Designing a nanobody against ferrous iron transport protein A

The starting design was a 122-residue nanobody that sat with its CDR3 loop along a strand of the target, ferrous iron transport protein A from the TACK group. All structures and binding outcomes described here were computed, and none was measured.

Target sequence: MEAVSLDSVREGARVTVLQINGDGWVRRLYQMGVLPGSKLEVVFNRGFGPLIVRVGDTEISIGRGIARKILVRVDES

Starting design: EVQLQASGGGLVQAGGSLRLSCAASGSGFTVFSWAWYRQSPGKERELVAKSAYGSTTYADSVKGRFTISNDAAKNTVDLQMNSLKPEDTAVYYCNANIYFPGFPIQPLQDVWGQGTQVTVSS

The predicted pose of the binder on its target:
């Protein structure tokens, strides 16, 4: 029971993308390197507004509504 | 288009103080983080201070003497420089990482201001 939506993940946590639900922004996410299997670090999440996540060496802004559609597993560390 | 305008540089005697300011202009963006860098002749640009993620970071050479602060409502960042030394003489550059909320998926963008000269005489 470890799958959660990305928008609920605390700052500093590292996650692995499990799946992306929905149809509107999937191609854009893939272009930014966010797809099933991707490793992300949640750099910024205040519970409102966008999240900032790190994908490789790039920090990207993801709107909260879109982050809610990204299912992830929080990685232990 | 987002532009950064830095100000507040000048000539000051050792032991003195200066306050640098940097303002972001344009529309539709939000500043995620601010930084000040400096570059002396013959040396590489170095980070002086950064305000990001609700925290601040300073170069060891300025800790305790310099303070970074920002005003989100005005889209400005300041660098208060106290106890200045001749070694602080450099061109100071402000830097921002920004995003545009109207684009819900985007990389943060790196924006630089023009340098402002700080000269500290002995």
């Amino acid at each position: 029971m470890e799958a959660v939506s990305l928008d609920s993940v605390r700052e500093g946590a590292r996650v692995t993308v499990l799946q992306i639900n929905g149809d509107g922004w999937v191609r854009r996410l893939y272009q930014m390197g966010v797809l099933p299997g991707s490793k992300l670090e949640v750099v910024f999440n205040r519970g409102f507004g966008p999240l900032i996540v790190r994908v490789g060496d790039t920090e990207i802004s993801i709107g909260r509504g879109i982050a809610r559609k990204i299912l992830v597993r929080v990685d232990e560390s | 288009e987002v532009q950064l305008q830095a100000s507040g540089g000048g000539l000051v005697q050792a032991g003195g103080s200066l306050r640098l300011s940097c303002a972001a202009s344009g529309s539709g963006f939000t500043v995620f983080s601010w930084a000040w860098y400096r570059q002396s002749p013959g040396k590489e640009r170095e980070l002086v201070a950064k305000s990001a993620y609700g925290s601040t970071t300073y170069a060891d050479s300025v800790k305790g003497r310099f303070t970074i602060s920002n005003d989100a409502a005005k889209n400005t960042v300041d660098l208060q420089m106290n106890s200045l030394k001749p070694e602080d003489t450099a061109v100071y550059y402000c830097n921002a990482n920004i995003y545009f909320p109207g684009f819900p998926i985007q990389p943060l963008q790196d924006v630089w201001g023009q340098g402002t000269q700080v000269t500290v005489s002995s």

Residues are numbered sequentially along each chain, not by an antibody scheme. In CDR3, binder P104, Q106 and L108 made backbone-to-backbone hydrogen bonds with target G63, S61 and E59, respectively. Binder P104, I105 and P107 covered a largely hydrophobic patch of target W25, R28, L29, M32 and I66. Binder Y99 rested on target P50 and S61, and binder L108 on target I52 and E59. From CDR1, F32 lay against target F44 and I52, while Y53 of CDR2 met target V43 and R46.

1. With G54F, affinity for the target was predicted to stay about the same. The CDR2 glycine had only grazed target R46, whereas phenylalanine lay against it. Aromatic rings often pair well with arginine, but this added contact brought no clear benefit, and the starting design remained the running best.

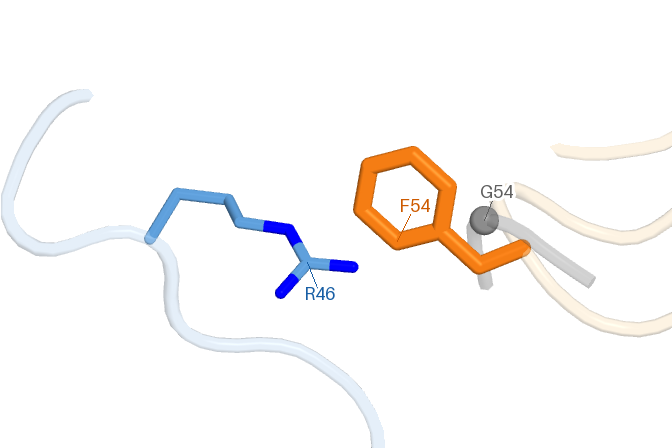
G54F is shown with the old residue in gray, the new side chain in orange and target R46 in blue. In every panel, a dashed line is a polar contact in that particular model; the description keeps to bonds found in a majority of the models.

2. The binder with Y53K/L108F was expected to bind far less avidly than the running best. Binder Y53 had rested on target V43, and binder L108 on target I52 and E59, but the mutant could not be placed reliably. Either the new charge or the new ring could have been responsible, and neither was kept.

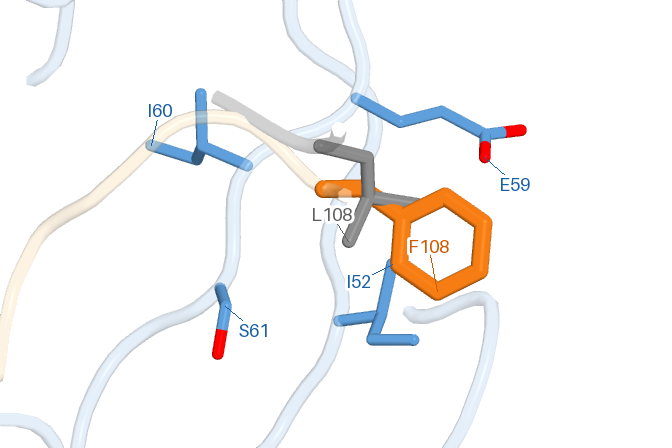
The L108F mutation is shown with target I52, E59, I60 and S61.

3. When L108F was applied alone, predicted binding weakened greatly. Again no dependable binding arrangement emerged, so this mutation was damaging enough by itself. Leucine had fitted against target I52 while its backbone paired with target E59, and a rigid, flat ring probably could not satisfy both at once.

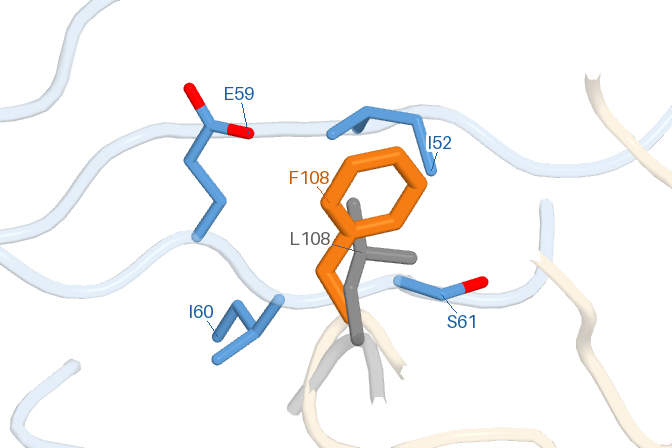
L108F is shown beside target I52, E59, I60 and S61.

4. The modelled interaction of the Y99A/L108K variant lost much of its strength against the running best. Alanine removed the ring that had covered target P50 and S61, and lysine put a charge where leucine had met target I52. Both plausibly cost hydrophobic packing, but the complex was too uncertain to interpret and their effects could not be separated.

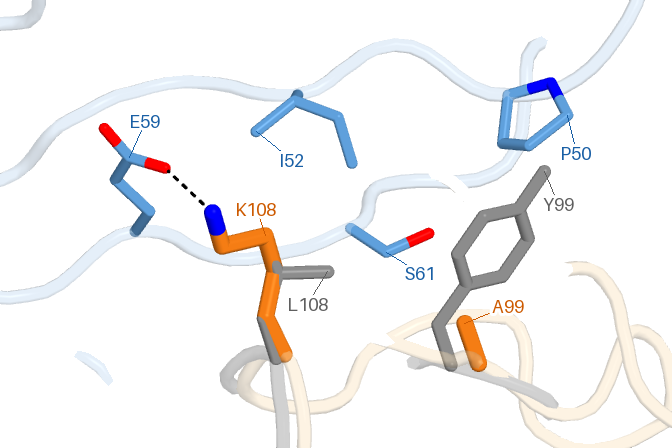
Y99A/L108K is shown with target P50, I52, E59 and S61.

5. With F32S/L108F, affinity was predicted to fall sharply. Serine replaced the CDR1 ring that had lain on target F44 and I52, and the binder found no convincing position. Since L108F alone had done similar harm, this design revealed little about binder position 32.

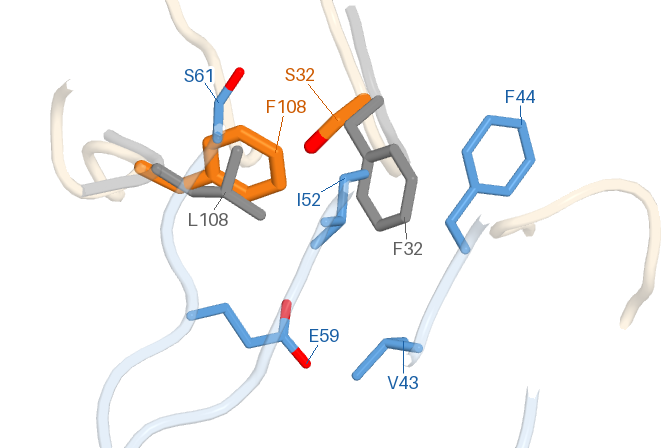
F32S/L108F is shown with target V43, F44, I52, E59 and S61.

6. The binder with I105E was expected to hold the target far less tightly than the running best. Isoleucine had nestled among target W25, R28, L29 and I66, whereas glutamate gave no trustworthy complex. Burying a carboxylate in this mostly nonpolar patch probably cost more than the positive charge of target R28 could repay.

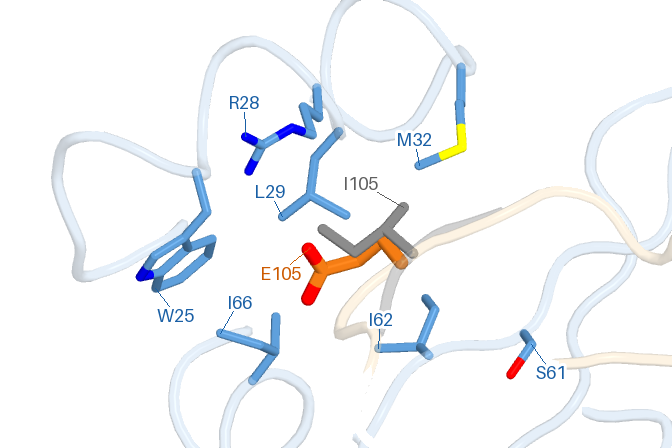
I105E is shown with target W25, R28, L29, M32, S61, I62 and I66.

7. When P101R was applied, predicted binding strengthened. Neither proline nor arginine at this CDR3 position touched the target consistently, so the contacts did not explain the gain. Removing proline's backbone constraint may have let the loop settle more favorably. The P101R design became the running best.

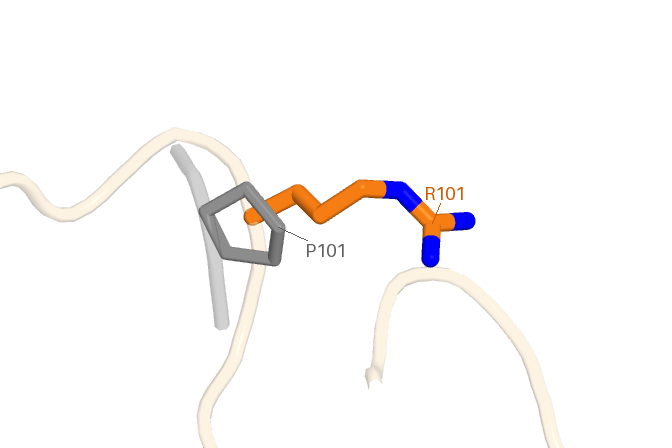
P101R is shown with no target residue close enough to be drawn.

8. The modelled interaction of the G102D variant kept about the strength of the running best. This CDR3 position made no lasting target contact before or after, so the new charge probably stayed in solvent. The mutation was not carried forward.

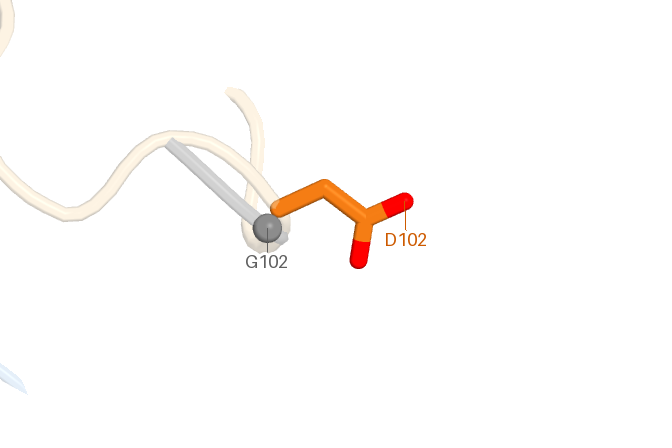
G102D is shown with no target residue near enough to appear.

9. With N97K, affinity was predicted to increase. Both asparagine and lysine at this CDR3 position only brushed target E59. Attraction between opposite charges may have helped at a distance, although no salt bridge was seen. N97K joined P101R in the running best.

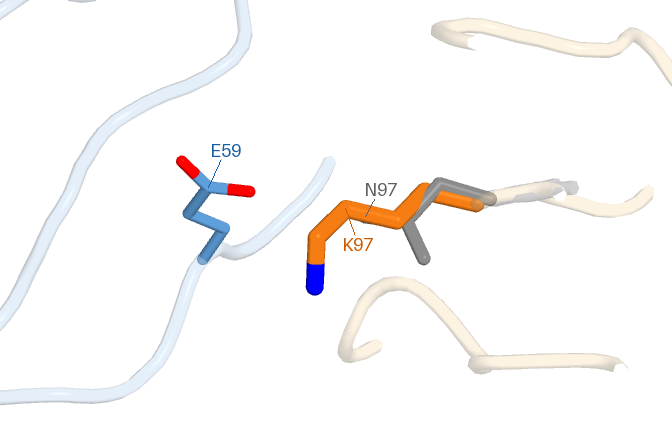
N97K is shown with target E59.

10. The binder with Q106Y was expected to bind less avidly than the running best. The backbone hydrogen bond to target S61 survived. Elsewhere, binder Y53 even gained a backbone hydrogen bond with target R46, and binder P104 gained packing against target W25. These contacts did not account for the loss, and glutamine stayed.

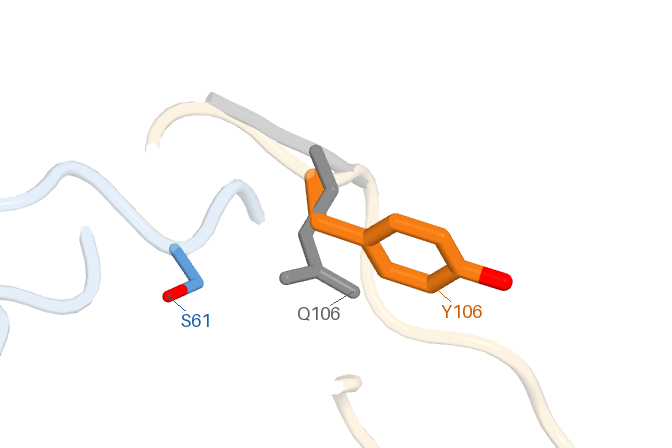
Q106Y is shown with target S61.

11. When S33T was applied, predicted binding was essentially unchanged. Neither residue at this CDR1 position engaged the target steadily, so threonine's extra methyl group apparently had nothing to contribute. Serine was retained.

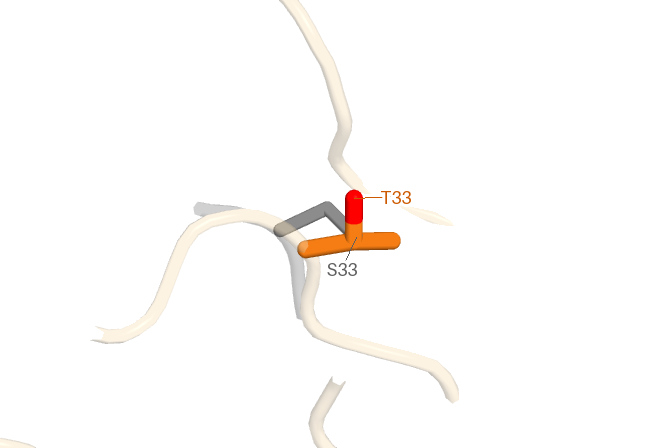
S33T is shown with no target residue within drawing distance.

12. The modelled interaction of the L108R variant lost strength against the running best. Arginine kept leucine's packing and backbone hydrogen bond, and added a salt bridge with target E59. Other contacts shifted, however. Binder F32 traded target V43 for P50, binder S33 met target F44, binder Y99 lost its contact with target I52, and binder K50 came near the like-charged target R46. The flexible arginine could evidently be accommodated, but the rearrangement may have outweighed its salt bridge, and leucine stayed.

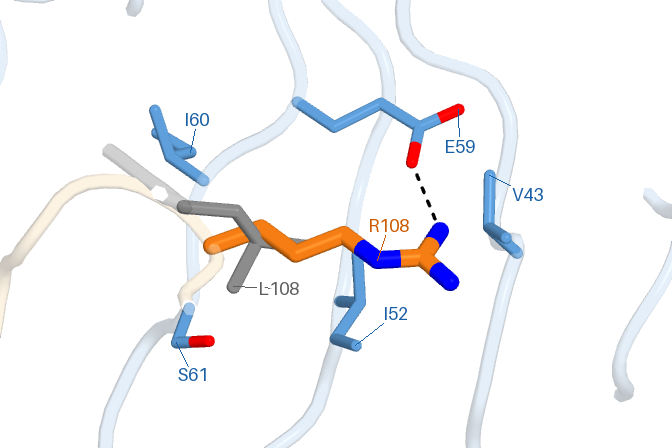
L108R is shown with target V43, I52, E59, I60 and S61.

13. With F32A/F103I, affinity was predicted to rise. Binder F32 had covered target V43, F44 and I52, while alanine scarcely reached I52. Position 103 in CDR3 had no steady contact in either form. Meanwhile, binder Y53 gained packing against target I52 and E59, and binder P104 against target W25. The smaller residue at 32 may have made room for Y53, but neither mutation was tested alone, so the credit belonged to the pair. Both entered the running best.

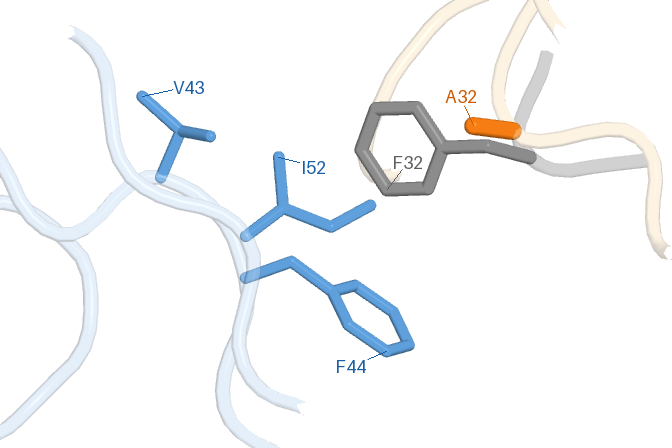
The F32A mutation is shown with target V43, F44 and I52.

14. The binder with Q106R/L108I was expected to bind far more weakly than the running best. Both positions kept their backbone hydrogen bonds, but isoleucine lacked leucine's contact with target S61, and binder Y53 no longer lay against target E59. Isoleucine branches closer to the backbone and may have fitted poorly, while arginine may have been repelled by target R28. The loss could not be assigned to either mutation, and both were dropped.

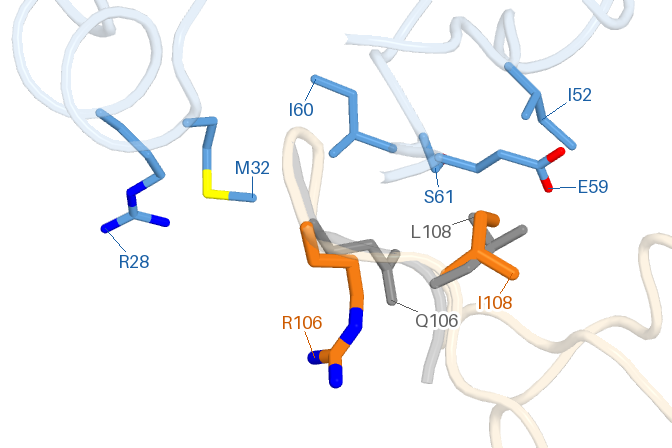
Q106R/L108I is shown with target R28, M32, I52, E59, I60 and S61.

15. When I105Y was applied, predicted binding held about level. Tyrosine preserved the contacts with target W25, R28, L29, M32 and I66, reached target I62, and hydrogen-bonded to the backbone of W25. Binder P104 lost its packing against that tryptophan, perhaps offsetting the gains. The patch thus accepted a large uncharged ring, but isoleucine remained in the running best.

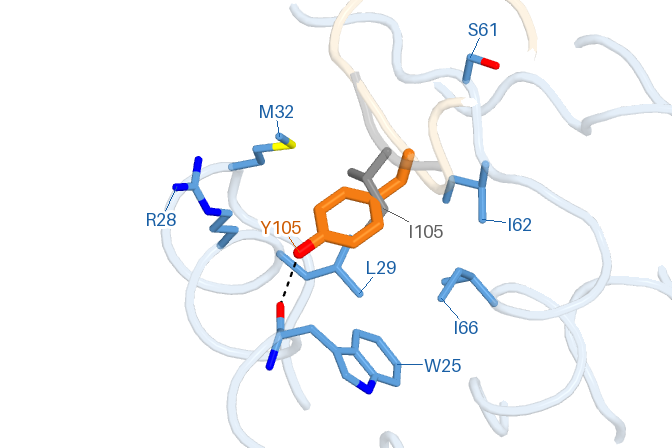
I105Y is shown with target W25, R28, L29, M32, S61, I62 and I66.

16. The modelled interaction of the P107A variant was about as strong as that of the running best. Proline had leaned on target M32, whereas alanine only skimmed target M32, T58, E59 and I60. The proline ring therefore seemed dispensable, though replacing it offered no advantage and the mutation was not kept.

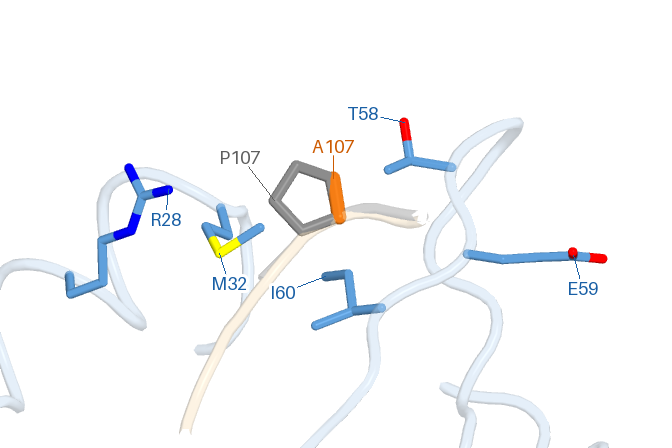
P107A is shown with target R28, M32, T58, E59 and I60.

17. With Y53Q/I105Y, affinity was predicted to decrease. Binder Y53 had lain against target V43, F44, I52 and E59 and hydrogen-bonded to E59, but glutamine retained only the F44 contact. Binder Y105 sat as it had in design 15, binder P104 again lost target W25, and binder L108 lost target I60. Because I105Y alone had been neutral, removing the ring at position 53 was the likely cause. Neither mutation was kept.

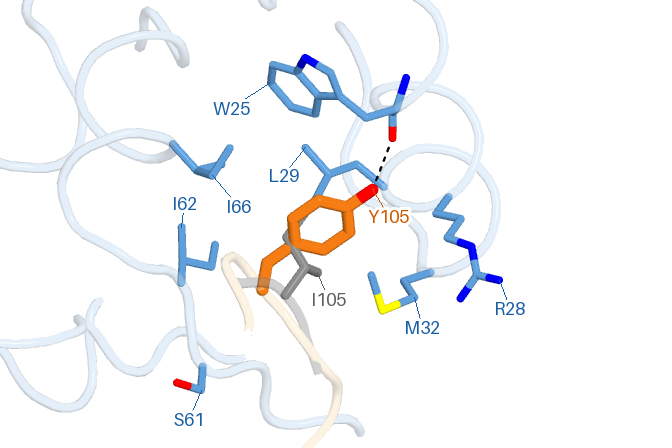
The I105Y mutation is shown among target W25, R28, L29, M32, S61, I62 and I66.

The best design overall was design 13, which carried F32A/N97K/P101R/F103I. It was predicted to bind far better than the starting design, and its interface was modelled with confidence.

Final design: EVQLQASGGGLVQAGGSLRLSCAASGSGFTVASWAWYRQSPGKERELVAKSAYGSTTYADSVKGRFTISNDAAKNTVDLQMNSLKPEDTAVYYCNAKIYFRGIPIQPLQDVWGQGTQVTVSS

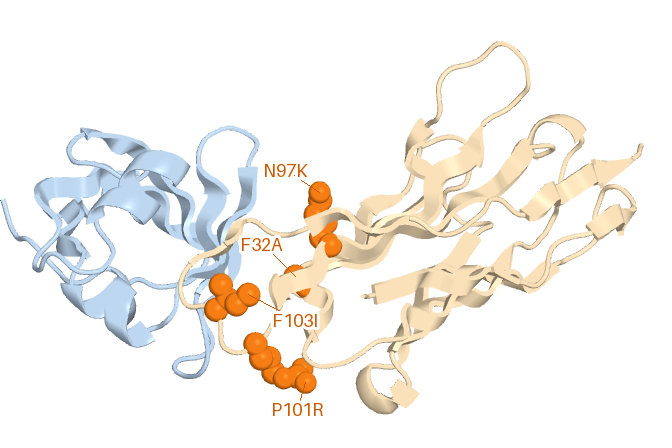
The whole final complex is shown with the target in pale blue, the binder in pale orange and the side chains that differ from the start as orange spheres.

The predictions favored a binder whose CDR3 backbone, at positions 104, 106 and 108, paired with target G63, S61 and E59, with mostly hydrophobic side chains around it. Binder position 108 did best with leucine against target I52. Position 105 suited isoleucine or tyrosine in the patch around target W25, L29 and I66, and position 53 favored tyrosine spanning target V43, F44, I52 and E59. Binder Y99 and P104 supplied further packing, though neither was varied alone, while position 107 tolerated alanine.

The predicted gains came from around this core: arginine at binder position 101, lysine at 97 near target E59, and alanine at 32 together with isoleucine at 103. The predictions argued against phenylalanine or arginine at 108, glutamate at 105, tyrosine in place of glutamine at 106, the Q106R/L108I and Y99A/L108K pairs, and probably the loss of the aromatic ring at 53.